# Interface design of a minibinder against TIFA

The target was TRAF-interacting protein with FHA domain-containing protein A (TIFA): MSTFEDADTEETVTCLQMTIYHPGQQSGIFKSIRFSSKEKFPSIEVVKFGRNSNMCQYTFQDKQVSRIQFVLQPFKQFNSSVLSFEIKNMSKKTSLMVDNQELGYLNKMDLPYKCMLRFGEYQFLLQKEDGESVESFETQFIMSSRPLLQ

The starting binder was a helical minibinder of 66 residues: SKEFQERLAEIANKLIREYRNDPEFVPILKQLIRVLEYLAEFASEDDRKVIERLIEFVEEIVELYQ

The site centred on a target loop comprising Lys76, Gln77 and Phe78, met by the binder's first and third helices. Nearby strands presented Gln73, Phe75 and the acidic pair Glu86 and Asp110, while target Ile44 and Glu135 lay against the binder's C-terminal end.

All structures and outcomes here were computed, and none was tested by experiment. Each design was made by swapping binder residues in the template, the best design up to that point, and was compared with it.

## The Phe78 loop and its flanks

The first design combined A9Y, R20Q, E60L and Y65R. In the template, Ala9 rested on target Phe78, Arg20 lay against Gln73 and paired with Glu86, Glu60 grazed Lys76, and Tyr65 covered Ile44. The result was far inferior by the score, and the binder could not be placed reliably on the target. With so much of the interface altered, no single swap could be blamed.

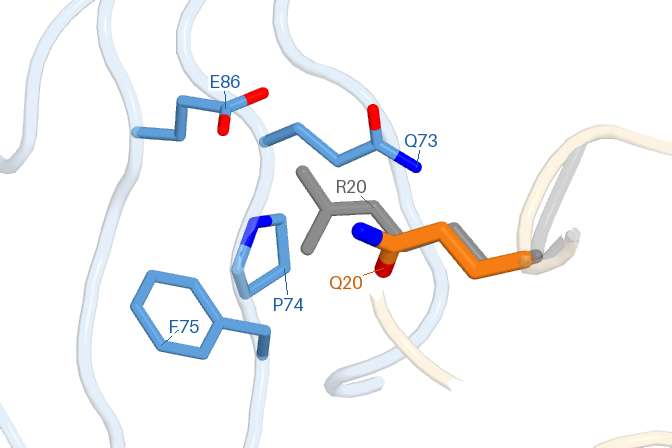
R20Q overlaid on the template's pose, with the old side chain gray, the new one orange, and target Gln73, Pro74, Phe75 and Glu86 blue. The close-ups each come from a single predicted structure, whose polar contacts are dashed; some don't hold up in repeat predictions, and the text doesn't count them.

R20E, F57L and E60L changed the binder's salt-bridge partner for target Glu86, the ring spanning target Lys76 to Phe78, and the glutamate beside Lys76. By the score this design was far inferior, and its binding mode was uncertain. A glutamate facing Glu86 may have been repelled, and leucine would offer the loop less surface than phenylalanine.

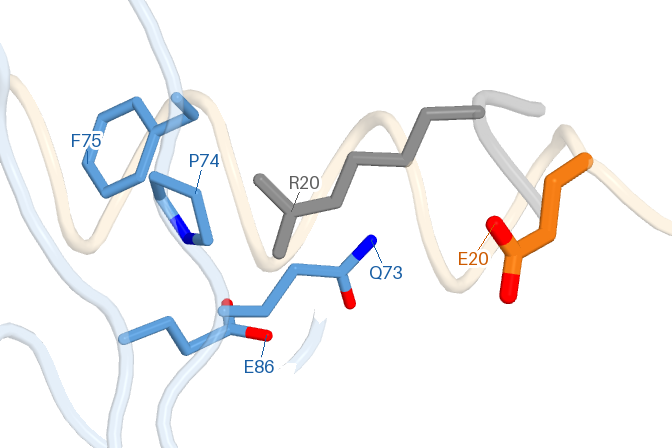
R20E on the template's pose, near target Gln73, Phe75 and Glu86.

A9G and L54Q replaced two binder residues touching target Phe78, while Y65Q replaced the ring on target Ile44. The combination proved far inferior, with no dependable placement. All three swaps removed nonpolar surface, and glycine may also have loosened the first helix.

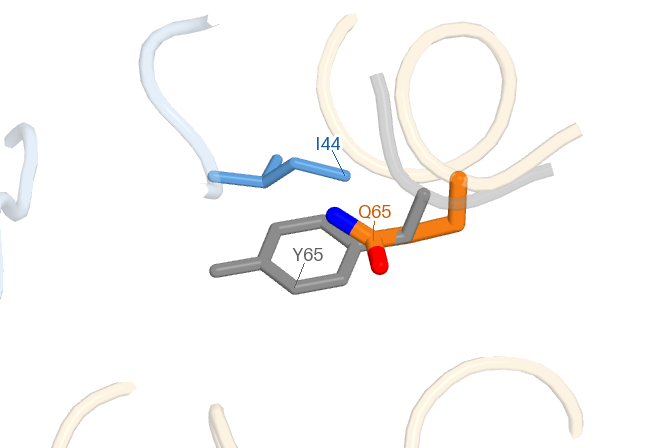
Y65Q on the template's pose, beside target Ile44.

Next came R20N, E60R and L64I, at positions that had contacted target Gln73 and Glu86, brushed Lys76, and leaned on Glu135, respectively. This design was inferior by the score. Its contacts could not be assigned with confidence, although a short, neutral asparagine could not have kept the salt bridge.

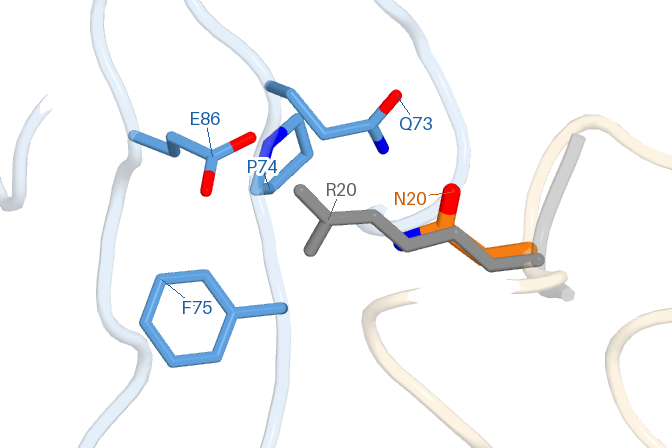
R20N with target Gln73, Phe75 and Glu86.

S44D altered a binder loop residue with no persistent target contact, and L64K replaced the leucine against target Glu135. The score was essentially unchanged, so the template was kept. Binder Lys64 lay against target Ile44 and formed a salt bridge with Glu135, while binder Val50 reached Phe78. Lysine seemed to be tolerated here, but the added contacts brought no net gain.

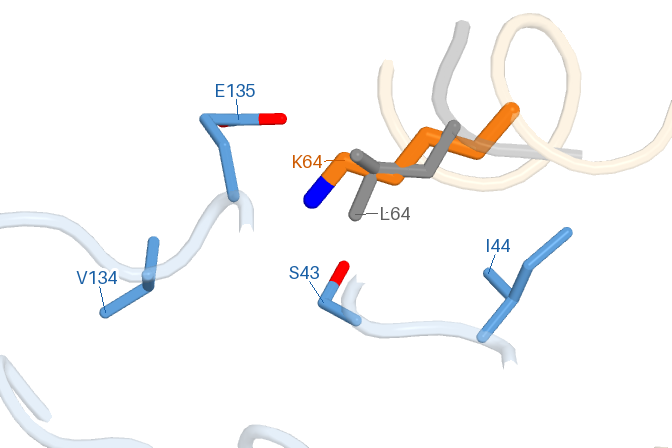
L64K among target Ser43, Ile44, Val134 and Glu135.

Another design carried N13Q, F57H, E60R and L64V. Binder Asn13 had touched target Gln77 and hydrogen-bonded to the Phe78 backbone; Phe57 and, marginally, Glu60 had met the same loop, and Leu64 had met Glu135. The design came out inferior, without a trustworthy pose. Glutamine may have been too long for the backbone bond, and histidine too polar to replace phenylalanine.

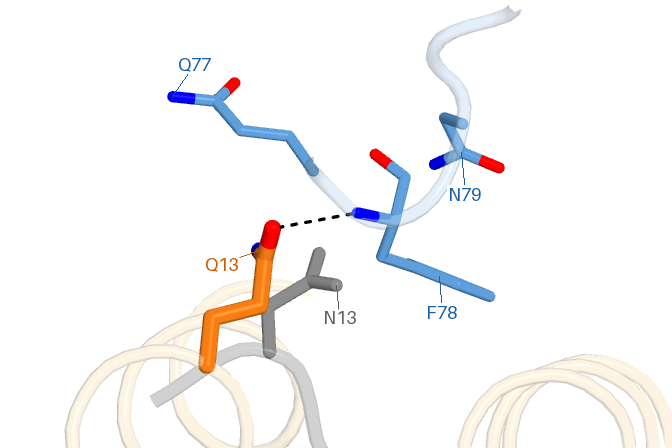
N13Q beside target Gln77, Phe78 and Asn79.

F57L and Y65F changed the binder's aromatic residues on the target's Phe78 loop and Ile44, respectively. By the score the pair was far inferior, and no clear docking emerged. Both positions remained hydrophobic, which suggested that ring shape at 57, the hydroxyl at 65, or both mattered beyond simple burial.

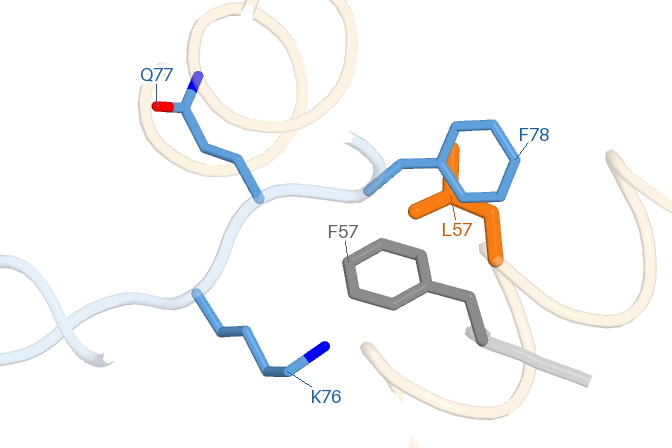
F57L on the template's pose, against target Lys76, Gln77 and Phe78.

A9N, N21F, R53N and Y65F were then made together. Binder Ala9 and Arg53 had flanked target Phe78, Asn21 had hydrogen-bonded to Gln73, and Tyr65 had rested on Ile44. The outcome was far inferior and the pose unresolved. Phenylalanine could not supply the side-chain hydrogen bonds of Asn21, and short amides were probably poor neighbours for Phe78.

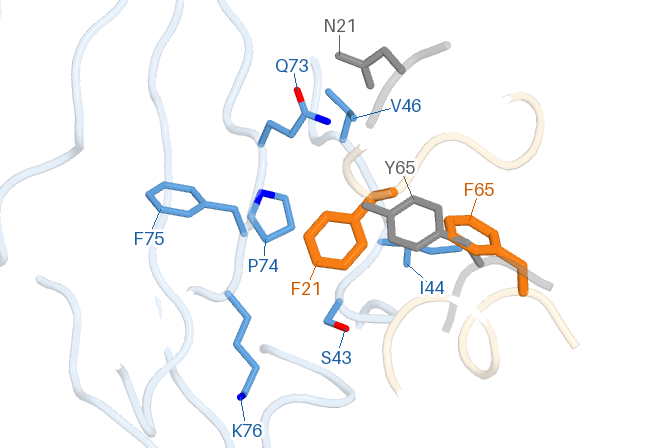
N21F and Y65F on the template's pose, with target residues including Ile44, Gln73 and Phe75.

## The loop backbone and the adjoining strands

N13D changed the binder residue that touched target Gln77 and bonded to the Phe78 backbone, while V62I changed one without a lasting contact. This design was superior by the score and became the template. Asp13 kept both interactions, and Ile62 stayed off the target. Aspartate preserved the size of asparagine while adding a charge that may have suited nearby target Lys76, but the contacts did not explain the gain, and Ile62 could have contributed.

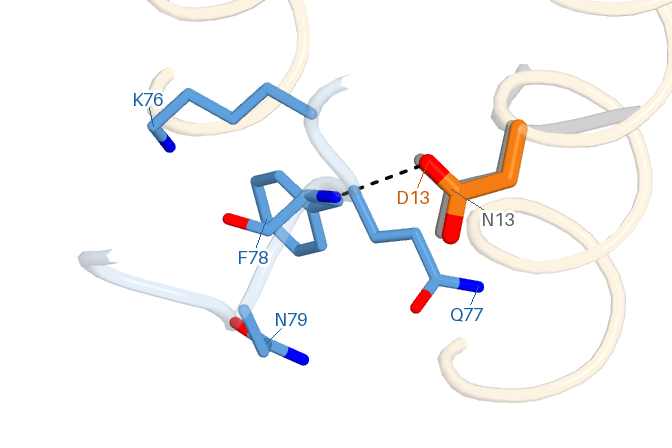
N13D with target Lys76, Gln77, Phe78 and Asn79.

D13N restored asparagine at that backbone contact, alongside K14L, outside the interface, and L54M, against target Phe78. The design was inferior to the new template. Binder Asn13 kept the hydrogen bond and touched Gln77 and Phe78, and Met54 also met Phe78. The decline was consistent with a preference for aspartate at 13, although the other swaps prevented a firm attribution.

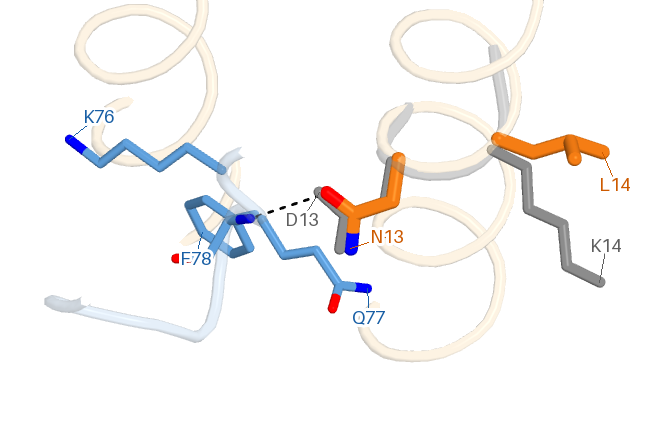
D13N and K14L near target Lys76, Gln77 and Phe78.

A9I, R17I and L64S followed. Binder Arg17 had lain across target Phe75 and formed salt bridges with Glu86 and Asp110, while positions 9 and 64 had touched Phe78 and Glu135. By the score the design was far inferior, and it lacked a reliable pose. Losing the positive charge at the acidic pair was a plausible cause, as was crowding at position 9.

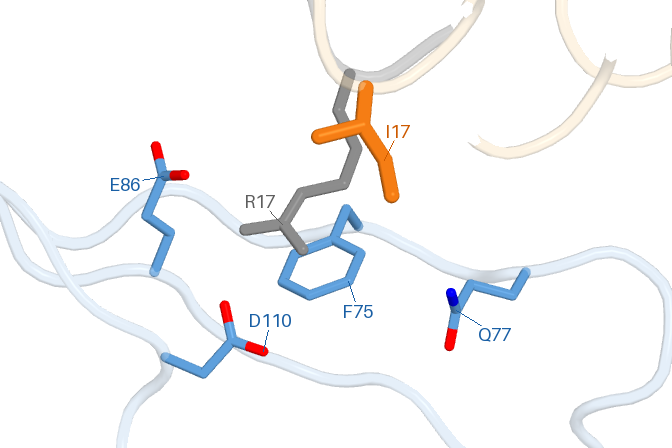
R17I with target Phe75, Gln77, Glu86 and Asp110.

L54M, at the leucine against target Phe78, was next combined with A12V, K30R and E63R, all at positions without stable target contacts. The design was superior, and all four swaps passed into the template. Met54 still met Phe78, and the other three remained out of contact. Flexible methionine may have fitted the ring well, but it had also appeared in an inferior design, so the source of the gain was unclear.

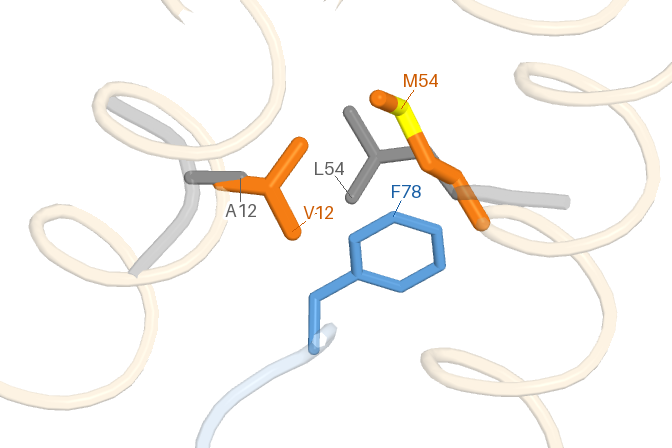
L54M and A12V, shown with target Phe78.

D13G and Y65L replaced the binder's link to the target loop backbone and its ring on target Ile44. This pair was far inferior by the score. Leu65 still touched Ile44, but Gly13 made no lasting contact. Binder Arg20 and Asn21 lost the hydrogen bonds they had made to Gln73 in the template, and Val50 left Phe78 as binder Gln5 reached it. These scattered changes suggested that the side chain at 13 helped hold the binder in register.

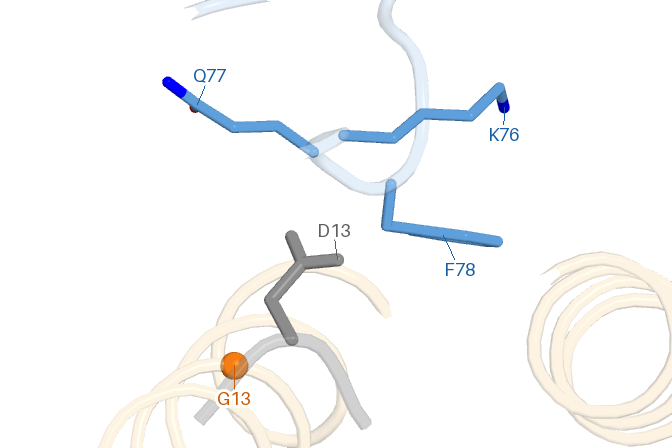
D13G beside target Lys76, Gln77 and Phe78.

## The outer helix, the acidic pair and the Ile44 edge

Y38T and E41K lay in the binder's second helix, where neither original residue consistently touched the target. The design was about level by the score and was not carried forward. Neither new side chain engaged the target, which probably explained the tolerance.

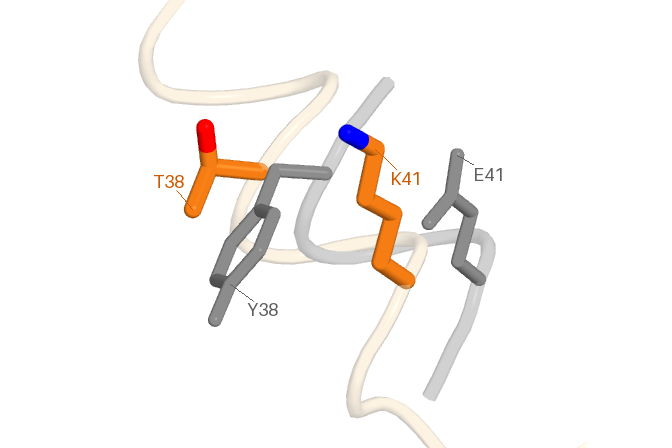
Y38T and E41K, with no target residue close enough to draw.

D13Y, R17K, E60L and Y65N altered, in turn, the binder's contacts with the target's Phe78 loop, with Phe75 and the acidic pair, faintly with Val134, and with Ile44. The result was far inferior, with no credible placement. Tyrosine may have been too bulky at 13, and lysine, though positive, lacked the broad guanidinium group with which arginine can span two carboxylates.

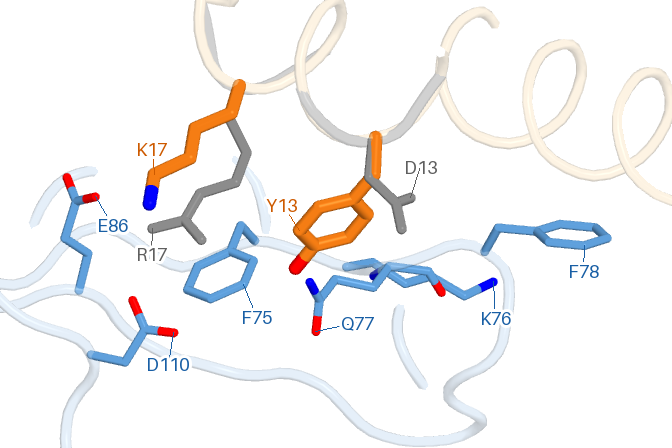
R17K and D13Y on the template's pose, with target residues including Phe75, Phe78, Glu86 and Asp110.

R20A, E60S and L64K replaced the arginine bonded to target Gln73 and Glu86, the glutamate skimming Val134, and the leucine on Glu135. By the score this design was superior, and it became the template. Ala20 and Ser60 made no persistent contacts, and binder Ala9 lost touch with Phe78, but Lys64 hydrogen-bonded to target Ser43 and lay along Ile44. The Arg20 salt bridge was thus dispensable in this setting. Lysine at 64 had earlier paired with Glu135 without a net gain, so any benefit may have depended on reaching Ser43 or on the surrounding swaps.

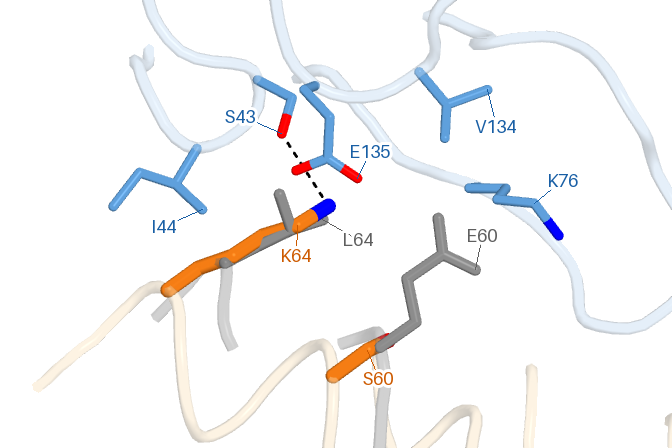
L64K and E60S among target Ser43, Ile44, Lys76, Val134 and Glu135.

R17W and F57H exchanged the binder arginine at target Phe75, Glu86 and Asp110 and the phenylalanine across the Phe78 loop. The design was far inferior, and its orientation could not be established. Tryptophan could not replace the salt bridges, and histidine probably covered the loop less well.

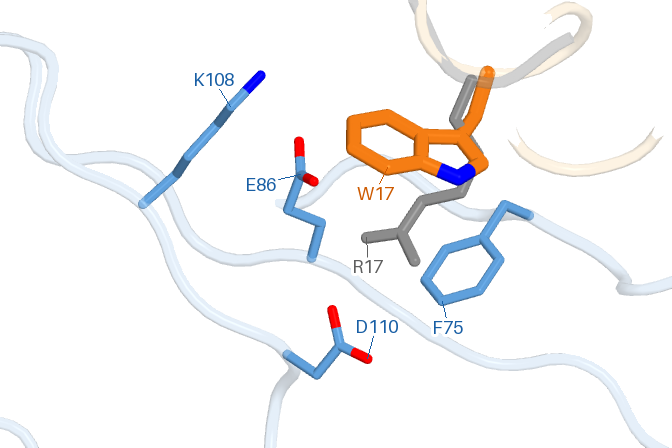
R17W on the template's pose, near target Phe75, Glu86, Lys108 and Asp110.

E41K, away from the interface, was paired with K64L, which replaced the lysine on target Ser43 and Ile44. The score showed this design to be far inferior. Leu64 returned to Glu135, binder Ala9 regained Phe78 while Val50 lost it, and Lys41 stayed off the target. Since E41K had been tolerated alongside Y38T, the loss of Lys64 was the likelier cause.

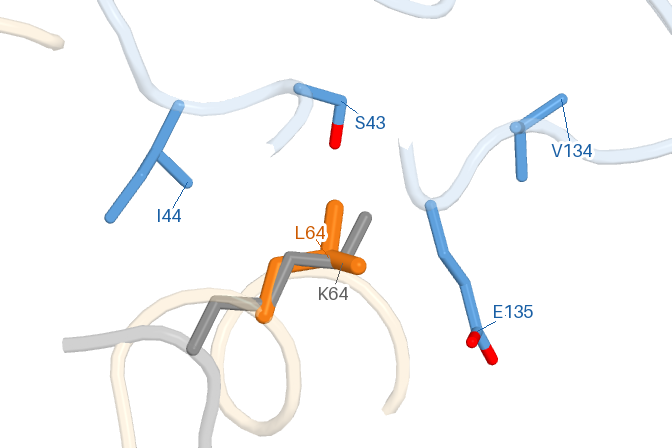
K64L among target Ser43, Ile44, Val134 and Glu135.

## The interface as a whole

The best design was the template produced by R20A, E60S and L64K: SKEFQERLAEIVDKLIREYANDPEFVPILRQLIRVLEYLAEFASEDDRKVIERMIEFVESIIRKYQ

It also retained A12V, N13D, K30R, L54M, V62I and E63R. By the score it was far superior to the starting binder, and its interface was predicted with confidence.

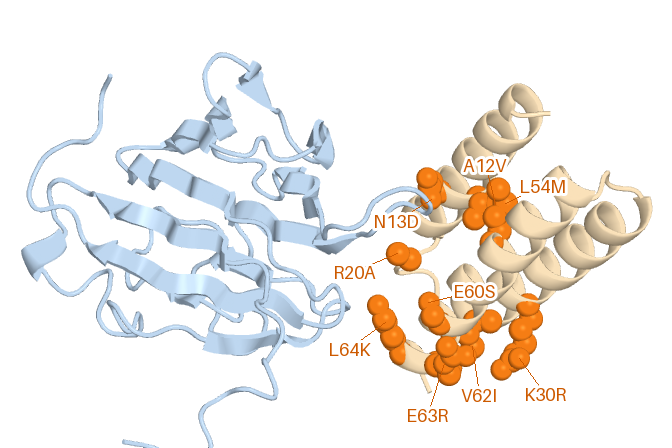
The final complex, with the target pale blue, the binder pale orange, and side chains that differ from the start as orange spheres.

The predictions favored a binder that surrounded target Phe78 with nonpolar surface, supplied by Val50, Met54, Phe57 and the long side chain of Arg53. They also favored a short hydrogen-bonding residue at 13, apparently best as aspartate, against the loop backbone, and an arginine at 17 to cover target Phe75 and pair with Glu86 and Asp110. At the edges, binder Asn21 bonded to target Gln73, Tyr65 rested on Ile44, and Lys64 offered a polar tip to Ser43 and an aliphatic stem to Ile44.

Small residues were acceptable at binder positions 20 and 60 in the final setting, and positions 38 and 41 tolerated change. The predictions disfavored every design that replaced Arg17, Phe57 or Tyr65, or put glycine or a larger residue at 13. Those swaps always came with others, so these were the features most prudent to preserve rather than individually proven requirements.